The binder covered a largely helical surface of the addiction module toxin RelE from Ammoniphilus oxalaticus, where nonpolar side chains lay among many acidic ones. It was a minibinder of 66 residues. All structures here were modelled, and every effect on binding was judged from a computed interface rather than measured.

Target sequence: MSLFDYLDVEDALLVEAWIQEVETEKYPLRKSLKEKARERFNDIKLKELGCGKKRIVFDLDNGWVLKIAIAFNGINNNQREVEMYQSAPPRLQKRLAKIKEFGHGWLVMQRITKPVPKKKGIKAEIKKIIKQFERSGIIPGDLISPKRRIRWPNIRLRKGRIVVIDYGNFKWK

Starting binder sequence: MRRSRIPLSKQEVEFVIELLRKLGLLSSKGARRIRRWSSSGDFPFIRAFLENIREYYPEVIREALA

The binder's second helix, with the loop before it, faced target Glu10, Asp11, Asn42 and Asp43. Its third helix ran along a stretch including target Leu13, Leu14 and Ala17. Each variant was made from the best design so far, called the parent, and compared with it.

## Variant 1

Binder Gly30, whose backbone hydrogen-bonded to target Glu10, was changed to Ser. Predicted affinity fell steeply, and no reliable complex emerged. The close approach to Glu10 may have left no room for a side chain.

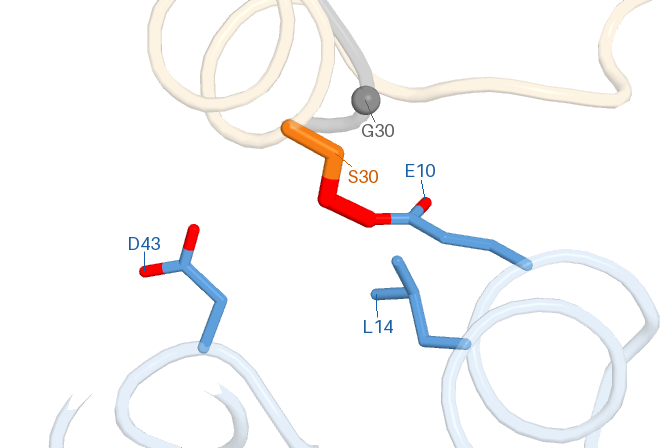
Gly30 to Ser near target Glu10, Leu14 and Asp43, with the old side chain gray, the new one orange and target residues blue. Only one of the repeated predictions is pictured each time, with dashes for its possible hydrogen bonds; the text counts only contacts that most of the models share.

## Variant 2

The substitutions were Leu25 to Arg, Asn52 to Ser and Ile53 to Gly. Asn52 had lain against target Leu13 and hydrogen-bonded to its backbone and to Gln20. Leu25 had grazed target Glu10, and Ile53 target Leu13.

Predicted binding was essentially unchanged. Ser52 kept only the Gln20 bond, and binder Tyr56 left Leu13, but binder Arg33 gained a bond to the Glu10 backbone, perhaps in compensation. The parent was retained.

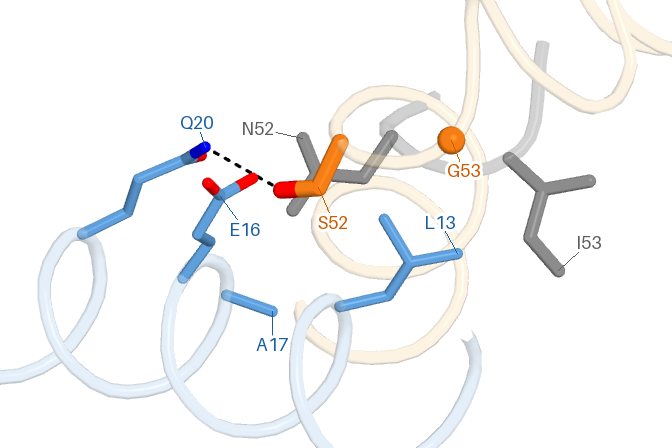
Asn52 to Ser and Ile53 to Gly beside target Leu13 and Gln20.

## Variant 3

Asp42 to Phe, Ala48 to Val and Phe49 to Leu were combined. Asp42 had formed a salt bridge with target Arg40, Ala48 had skimmed target Ala17 and Gln20, and Phe49 had rested on target Leu13 and Leu14.

The calculation strongly disfavored this variant and could not place it reliably. The missing charge, the missing ring or added bulk could each have contributed.

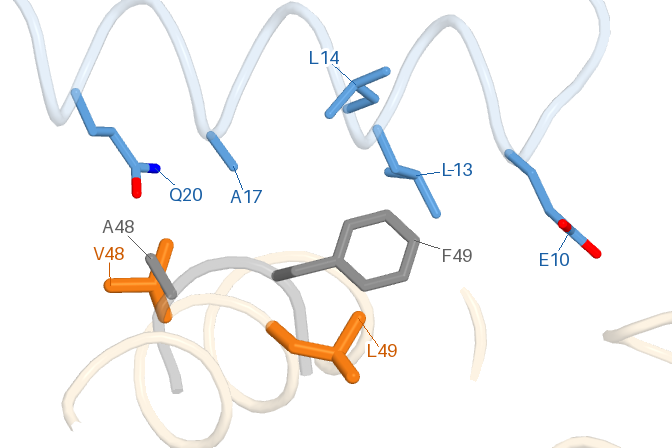
Phe49 to Leu and Ala48 to Val, overlaid on the parent's pose near target Leu13, Leu14 and Ala17.

## Variant 4

Phe49 to Leu was now joined by Leu25 to Met and Trp37 to Asn. Like Phe49, Trp37 had covered target Leu14, while Leu25 lay at the margin by target Glu10.

By the model, this variant was far less likely to bind, and its position was uncertain. Removing both aromatic rings plausibly left Leu14 poorly covered.

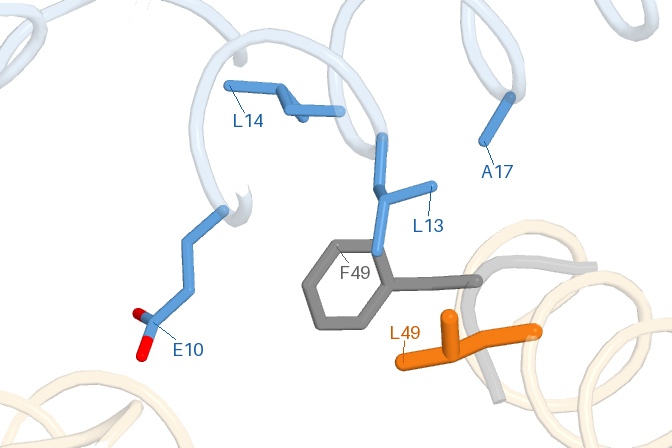
Phe49 to Leu, overlaid on the parent's pose near target Leu13 and Leu14.

## Variant 5

Binder Arg33, which formed salt bridges with target Asp11 and Asp43, became Ile. This was predicted to diminish binding greatly, leaving no dependable complex. A short, uncharged side chain presumably could not bridge these carboxylates.

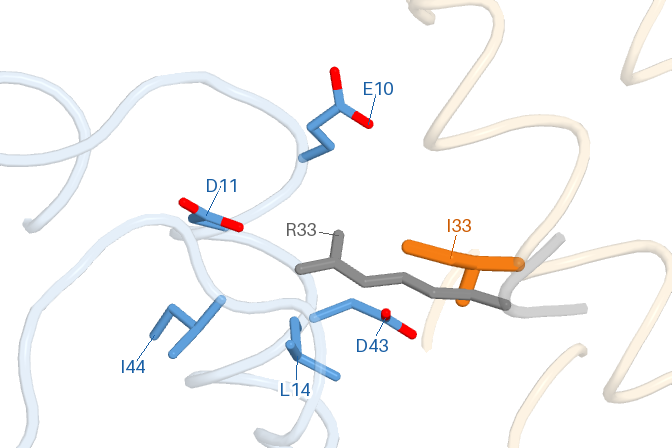
Arg33 to Ile beside target Asp11 and Asp43.

## Variant 6

Phe49 to Tyr altered the binder ring lying on target Leu13 and Leu14. Predicted affinity rose, and this variant became the parent.

Tyr49 kept both leucine contacts, reached target Ala17 and hydrogen-bonded to the backbone of target Glu10, as did binder Arg33. The hydroxyl probably added a polar anchor without sacrificing nonpolar packing.

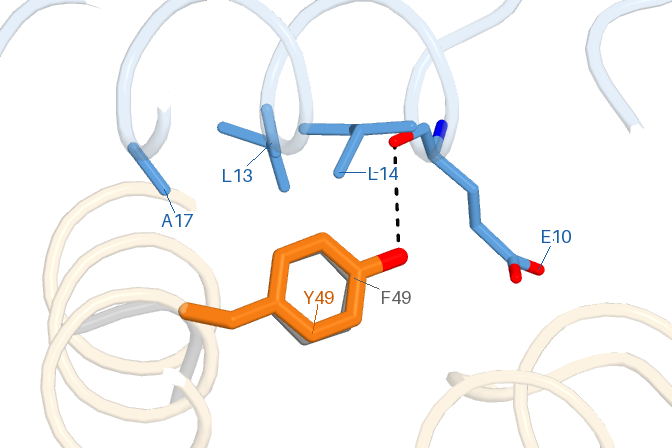
Phe49 to Tyr among target Glu10, Leu13, Leu14 and Ala17.

## Variant 7

Binder Ala48, in slight contact with target Ala17 and Gln20, became Leu. Predicted binding stayed about level, so the parent stood. Leu48 leaned on target Gln20 and Glu21, polar residues that probably offered little reward for a nonpolar group.

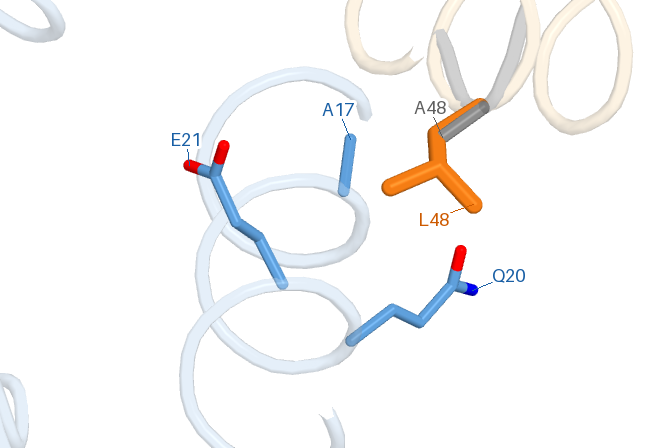
Ala48 to Leu near target Ala17, Gln20 and Glu21.

## Variant 8

Binder Gly30, only brushing target Glu10 in this parent, was changed to Asn. The calculation heavily disfavored the substitution.

Asn30 pressed on Glu10, while binder Arg33 lost its bond to that residue's backbone and binder Asn52 its packing on target Leu13. As with Ser, a side chain here seemed to crowd the interface.

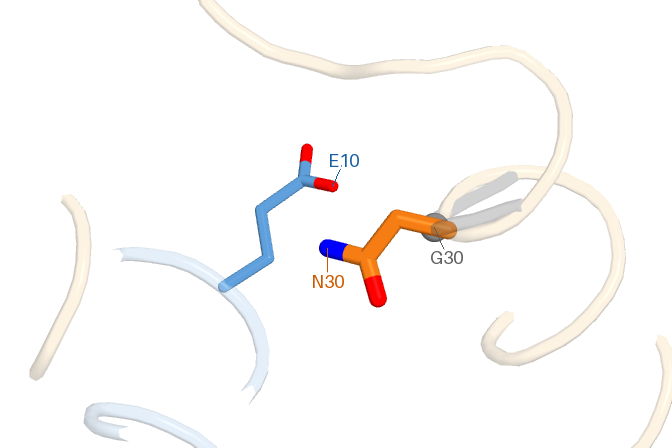
Gly30 to Asn beside target Glu10.

## Variant 9

Phe45 to Glu replaced a binder ring nestled among target Leu14, Ala17, Trp18, Glu21 and Arg40. Predicted affinity dropped sharply, and the model found no convincing arrangement. A carboxylate probably suited neither the nonpolar surroundings nor nearby Glu21.

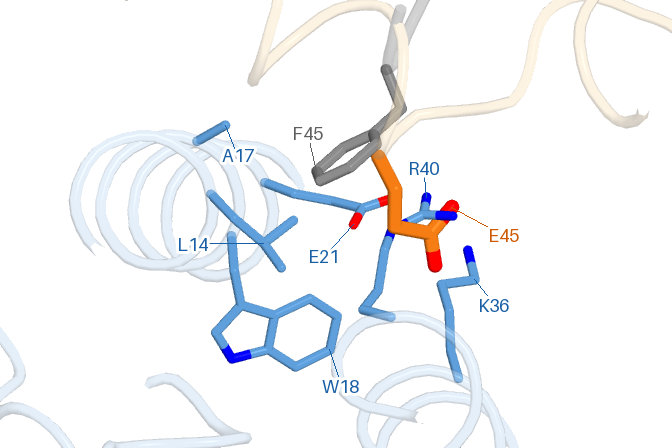
Phe45 to Glu, overlaid on the parent's pose near target Leu14, Trp18, Glu21 and Arg40.

## Variant 10

This variant carried Arg21 to Met, Lys29 to Arg and Tyr57 to His. Lys29 had paired with target Asp11 and lain against Asp43, Tyr57 had grazed target Val9, and Arg21 had no lasting contact.

Predicted binding hardly moved, and the parent was kept. Arg29 paired with target Asp8 as well as Asp11 and bonded to the Asp43 backbone. It also neared the positive target Lys45, which may have cancelled the gain.

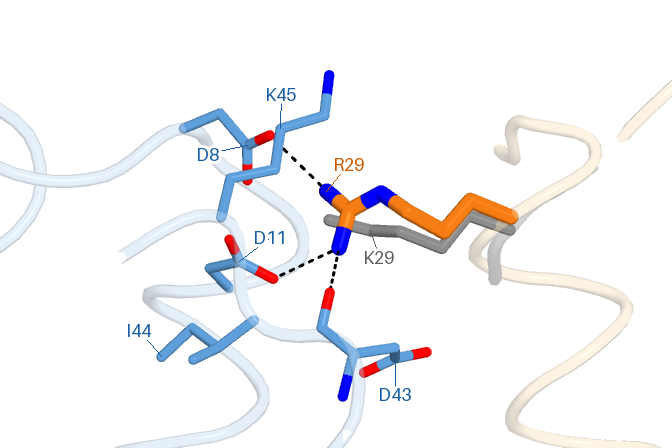
Lys29 to Arg among target Asp8, Asp11, Asp43 and Lys45.

## Variant 11

The substitutions were Arg2 to Lys, Arg33 to Lys and Asn52 to Glu. Arg2 had no regular partner, Arg33 had engaged target Glu10, Asp11 and Asp43, and Asn52 had held target Leu13 and Gln20.

Predicted binding was greatly reduced, with no trustworthy complex. Lysine may not reproduce arginine's spread of hydrogen bonds, but Glu52 also brought negative charge toward an acidic surface.

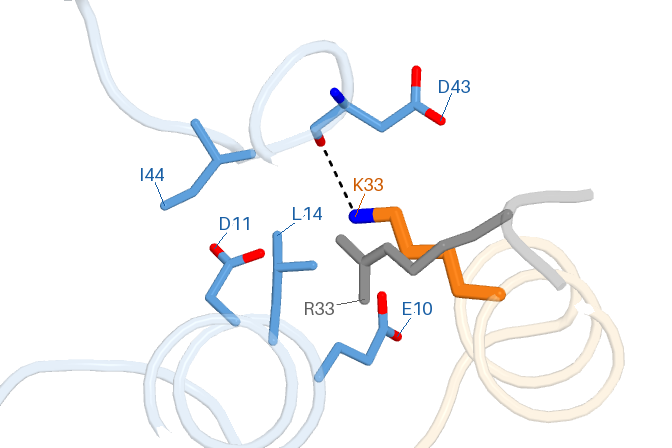
Arg33 to Lys near target Glu10, Asp11 and Asp43.

## Variant 12

Ser28 to Asp, Phe45 to Ile and Asn52 to Leu came together. Ser28 had no steady contact, Phe45 had filled the site around target Trp18, and Asn52 had bonded to target Leu13 and Gln20.

The variant was less likely to bind, by the model. Ile45 touched only target Ala17 and Arg40, and Leu52 traded hydrogen bonds for packing on target Leu13, Glu16 and Ala17. Either change might explain the decline.

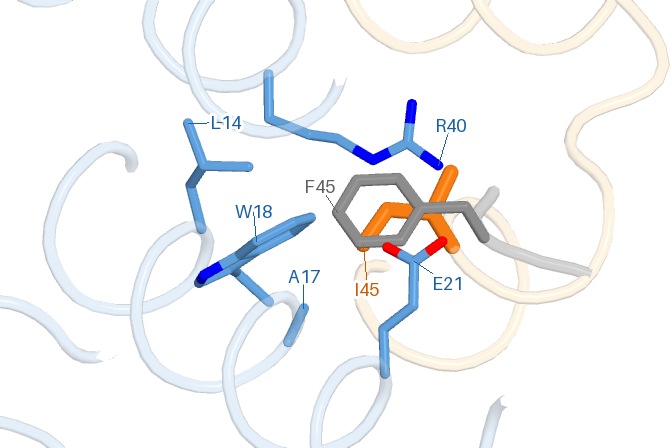
Phe45 to Ile near target Ala17, Trp18 and Arg40.

## Variant 13

Here Arg2 became Tyr, Lys29 became Phe and Asp42 became Asn. The latter two had formed salt bridges with target Asp11 and Arg40, respectively, though Asp42 also sat near the like-charged target Glu21. Arg2 had no settled contact.

Predicted affinity fell a long way. Phe29 lay on target Asp43 and Lys45, Asn42 merely rested on target Arg40, and binder Arg36 lost its bond to target Asn42. The lost charge pairs were the likeliest cause.

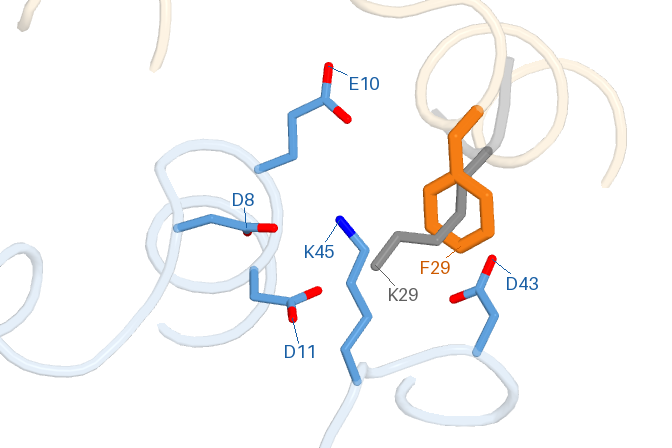
Lys29 to Phe near target Asp11, Asp43 and Lys45.

## Variant 14

Arg2 to Tyr was next combined with Lys29 to Gly and Arg33 to Tyr. Unlike Arg2, both Lys29 and Arg33 had engaged target Asp11 and Asp43.

The set was predicted to diminish binding severely and gave no credible complex, probably because those aspartates lost positive partners.

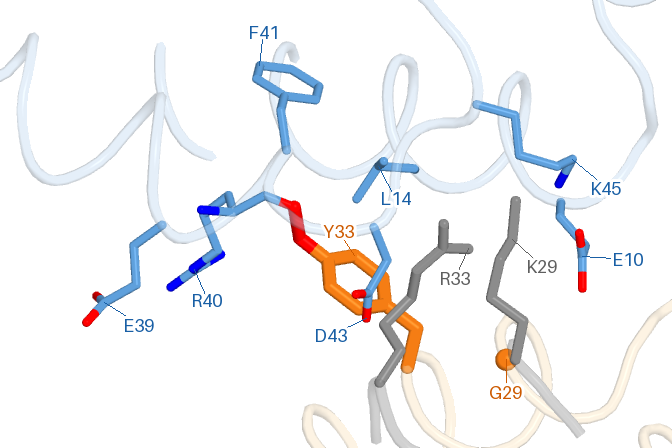
Arg33 to Tyr and Lys29 to Gly near target Glu10 and Asp43.

## Variant 15

The changes were Leu26 to Ile, Asp42 to Glu and Ala48 to Gln. Asp42 had paired with target Arg40, while Leu26 lightly touched target Glu10, and Ala48 target Ala17 and Gln20.

The calculation had no real preference, so the parent remained. Glu42 preserved the salt bridge and Gln48 hydrogen-bonded to Gln20. Binder Tyr49 and Asn52 lost their bonds to the target backbone, possibly offsetting that addition.

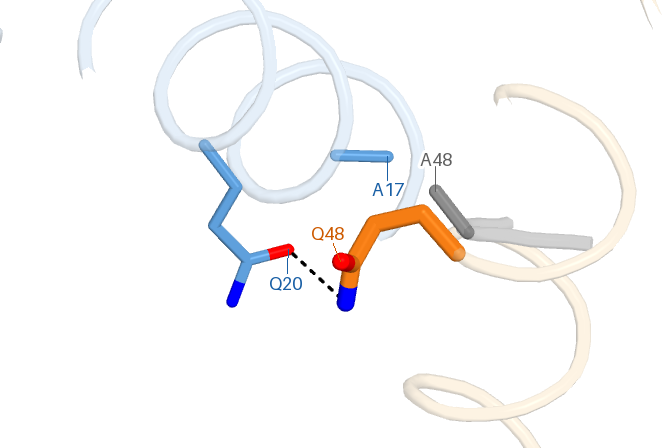
Ala48 to Gln beside target Ala17 and Gln20.

## Variant 16

Arg54 to Ile, Tyr56 to His and Pro58 to Ala all lay in the binder's third helix. Only Tyr56 had made steady contact, with target Phe4, Val9 and Leu13.

Predicted binding was improved, and this variant became the parent. His56 touched the same residues, and Ile54 and Ala58 had no steady partners, so the contacts did not explain the gain. Replacing proline might have steadied the helix, but no substitution was tested alone.

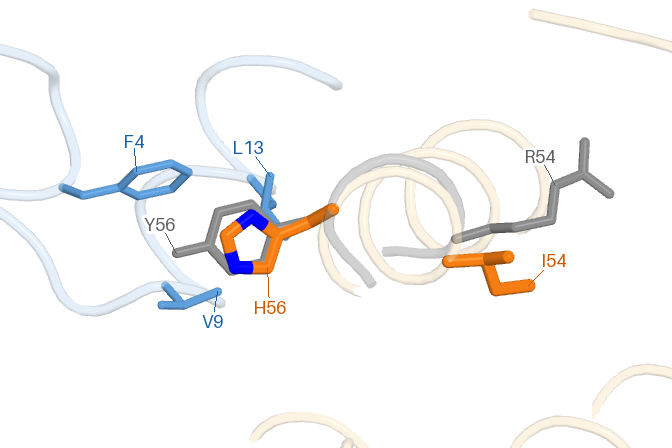
Tyr56 to His and Arg54 to Ile, with target Phe4, Val9 and Leu13.

## Variant 17

Binder Tyr49, which bonded to the backbone of target Glu10 and covered target Leu13, Leu14 and Ala17, became Arg. The model rated binding far less likely and settled on no reliable complex. A flexible, charged chain was presumably a poor substitute for a ring on this nonpolar patch.

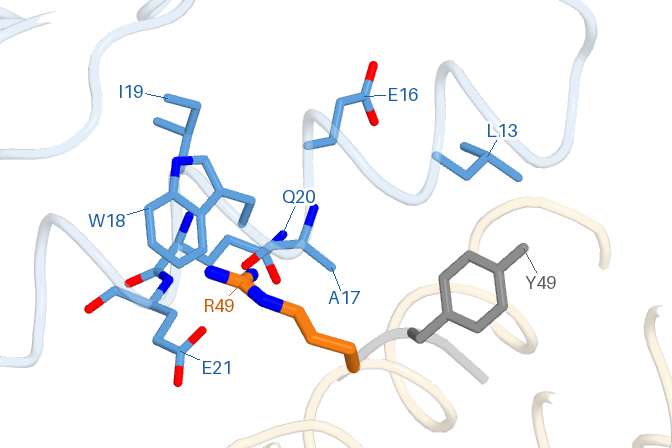
Tyr49 to Arg, overlaid on the parent's pose near target Leu13 and Ala17.

## Variant 18

Phe45 to Met changed the binder residue lying among target Leu14, Ala17, Trp18, Glu21 and Arg40. Predicted affinity fell substantially.

Met45 kept Ala17, Trp18 and Arg40 but lost Leu14 and Glu21, and binder Arg36 no longer bonded to target Asn42. Together with the Glu and Ile variants, this suggested that the site needed a broad, flat ring.

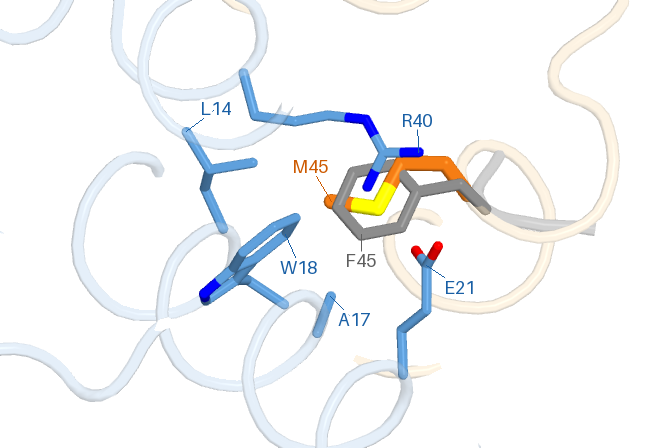
Phe45 to Met among target Leu14, Ala17, Trp18, Glu21 and Arg40.

## The design and its target

The best design was variant 16, carrying Phe49 to Tyr, Arg54 to Ile, Tyr56 to His and Pro58 to Ala. Its interface was modelled with confidence, and its predicted binding far exceeded that of the starting design.

Final binder sequence: MRRSRIPLSKQEVEFVIELLRKLGLLSSKGARRIRRWSSSGDFPFIRAYLENIIEHYAEVIREALA

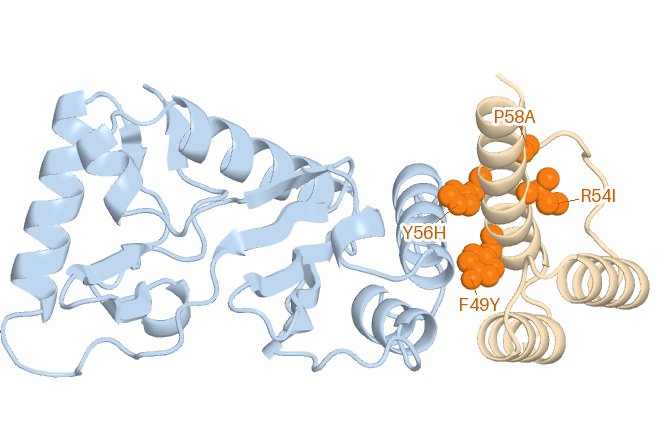
The final complex, with the target pale blue, the binder pale orange and the side chains that differ from the start as orange spheres.

The predictions favored aromatic rings over the target's nonpolar patch: Phe at binder position 45 against target Leu14 and Trp18, and Tyr at 49 across target Leu13, Leu14 and Ala17. Binder Trp37 and His56 extended this cover, though their separate contributions were untested.

At the acidic patch of target Glu10, Asp11 and Asp43, the calculations favored Arg at binder position 33 and Gly at 30. Combined substitutions also pointed to Lys or Arg at 29, and to Asp or Glu at 42 opposite target Arg40. Binder position 48 tolerated larger side chains without predicted benefit. The changes to avoid, by the model, were adding a side chain at 30, removing the salt-bridging charges, and replacing the rings at 45 or 49 with aliphatic or charged groups.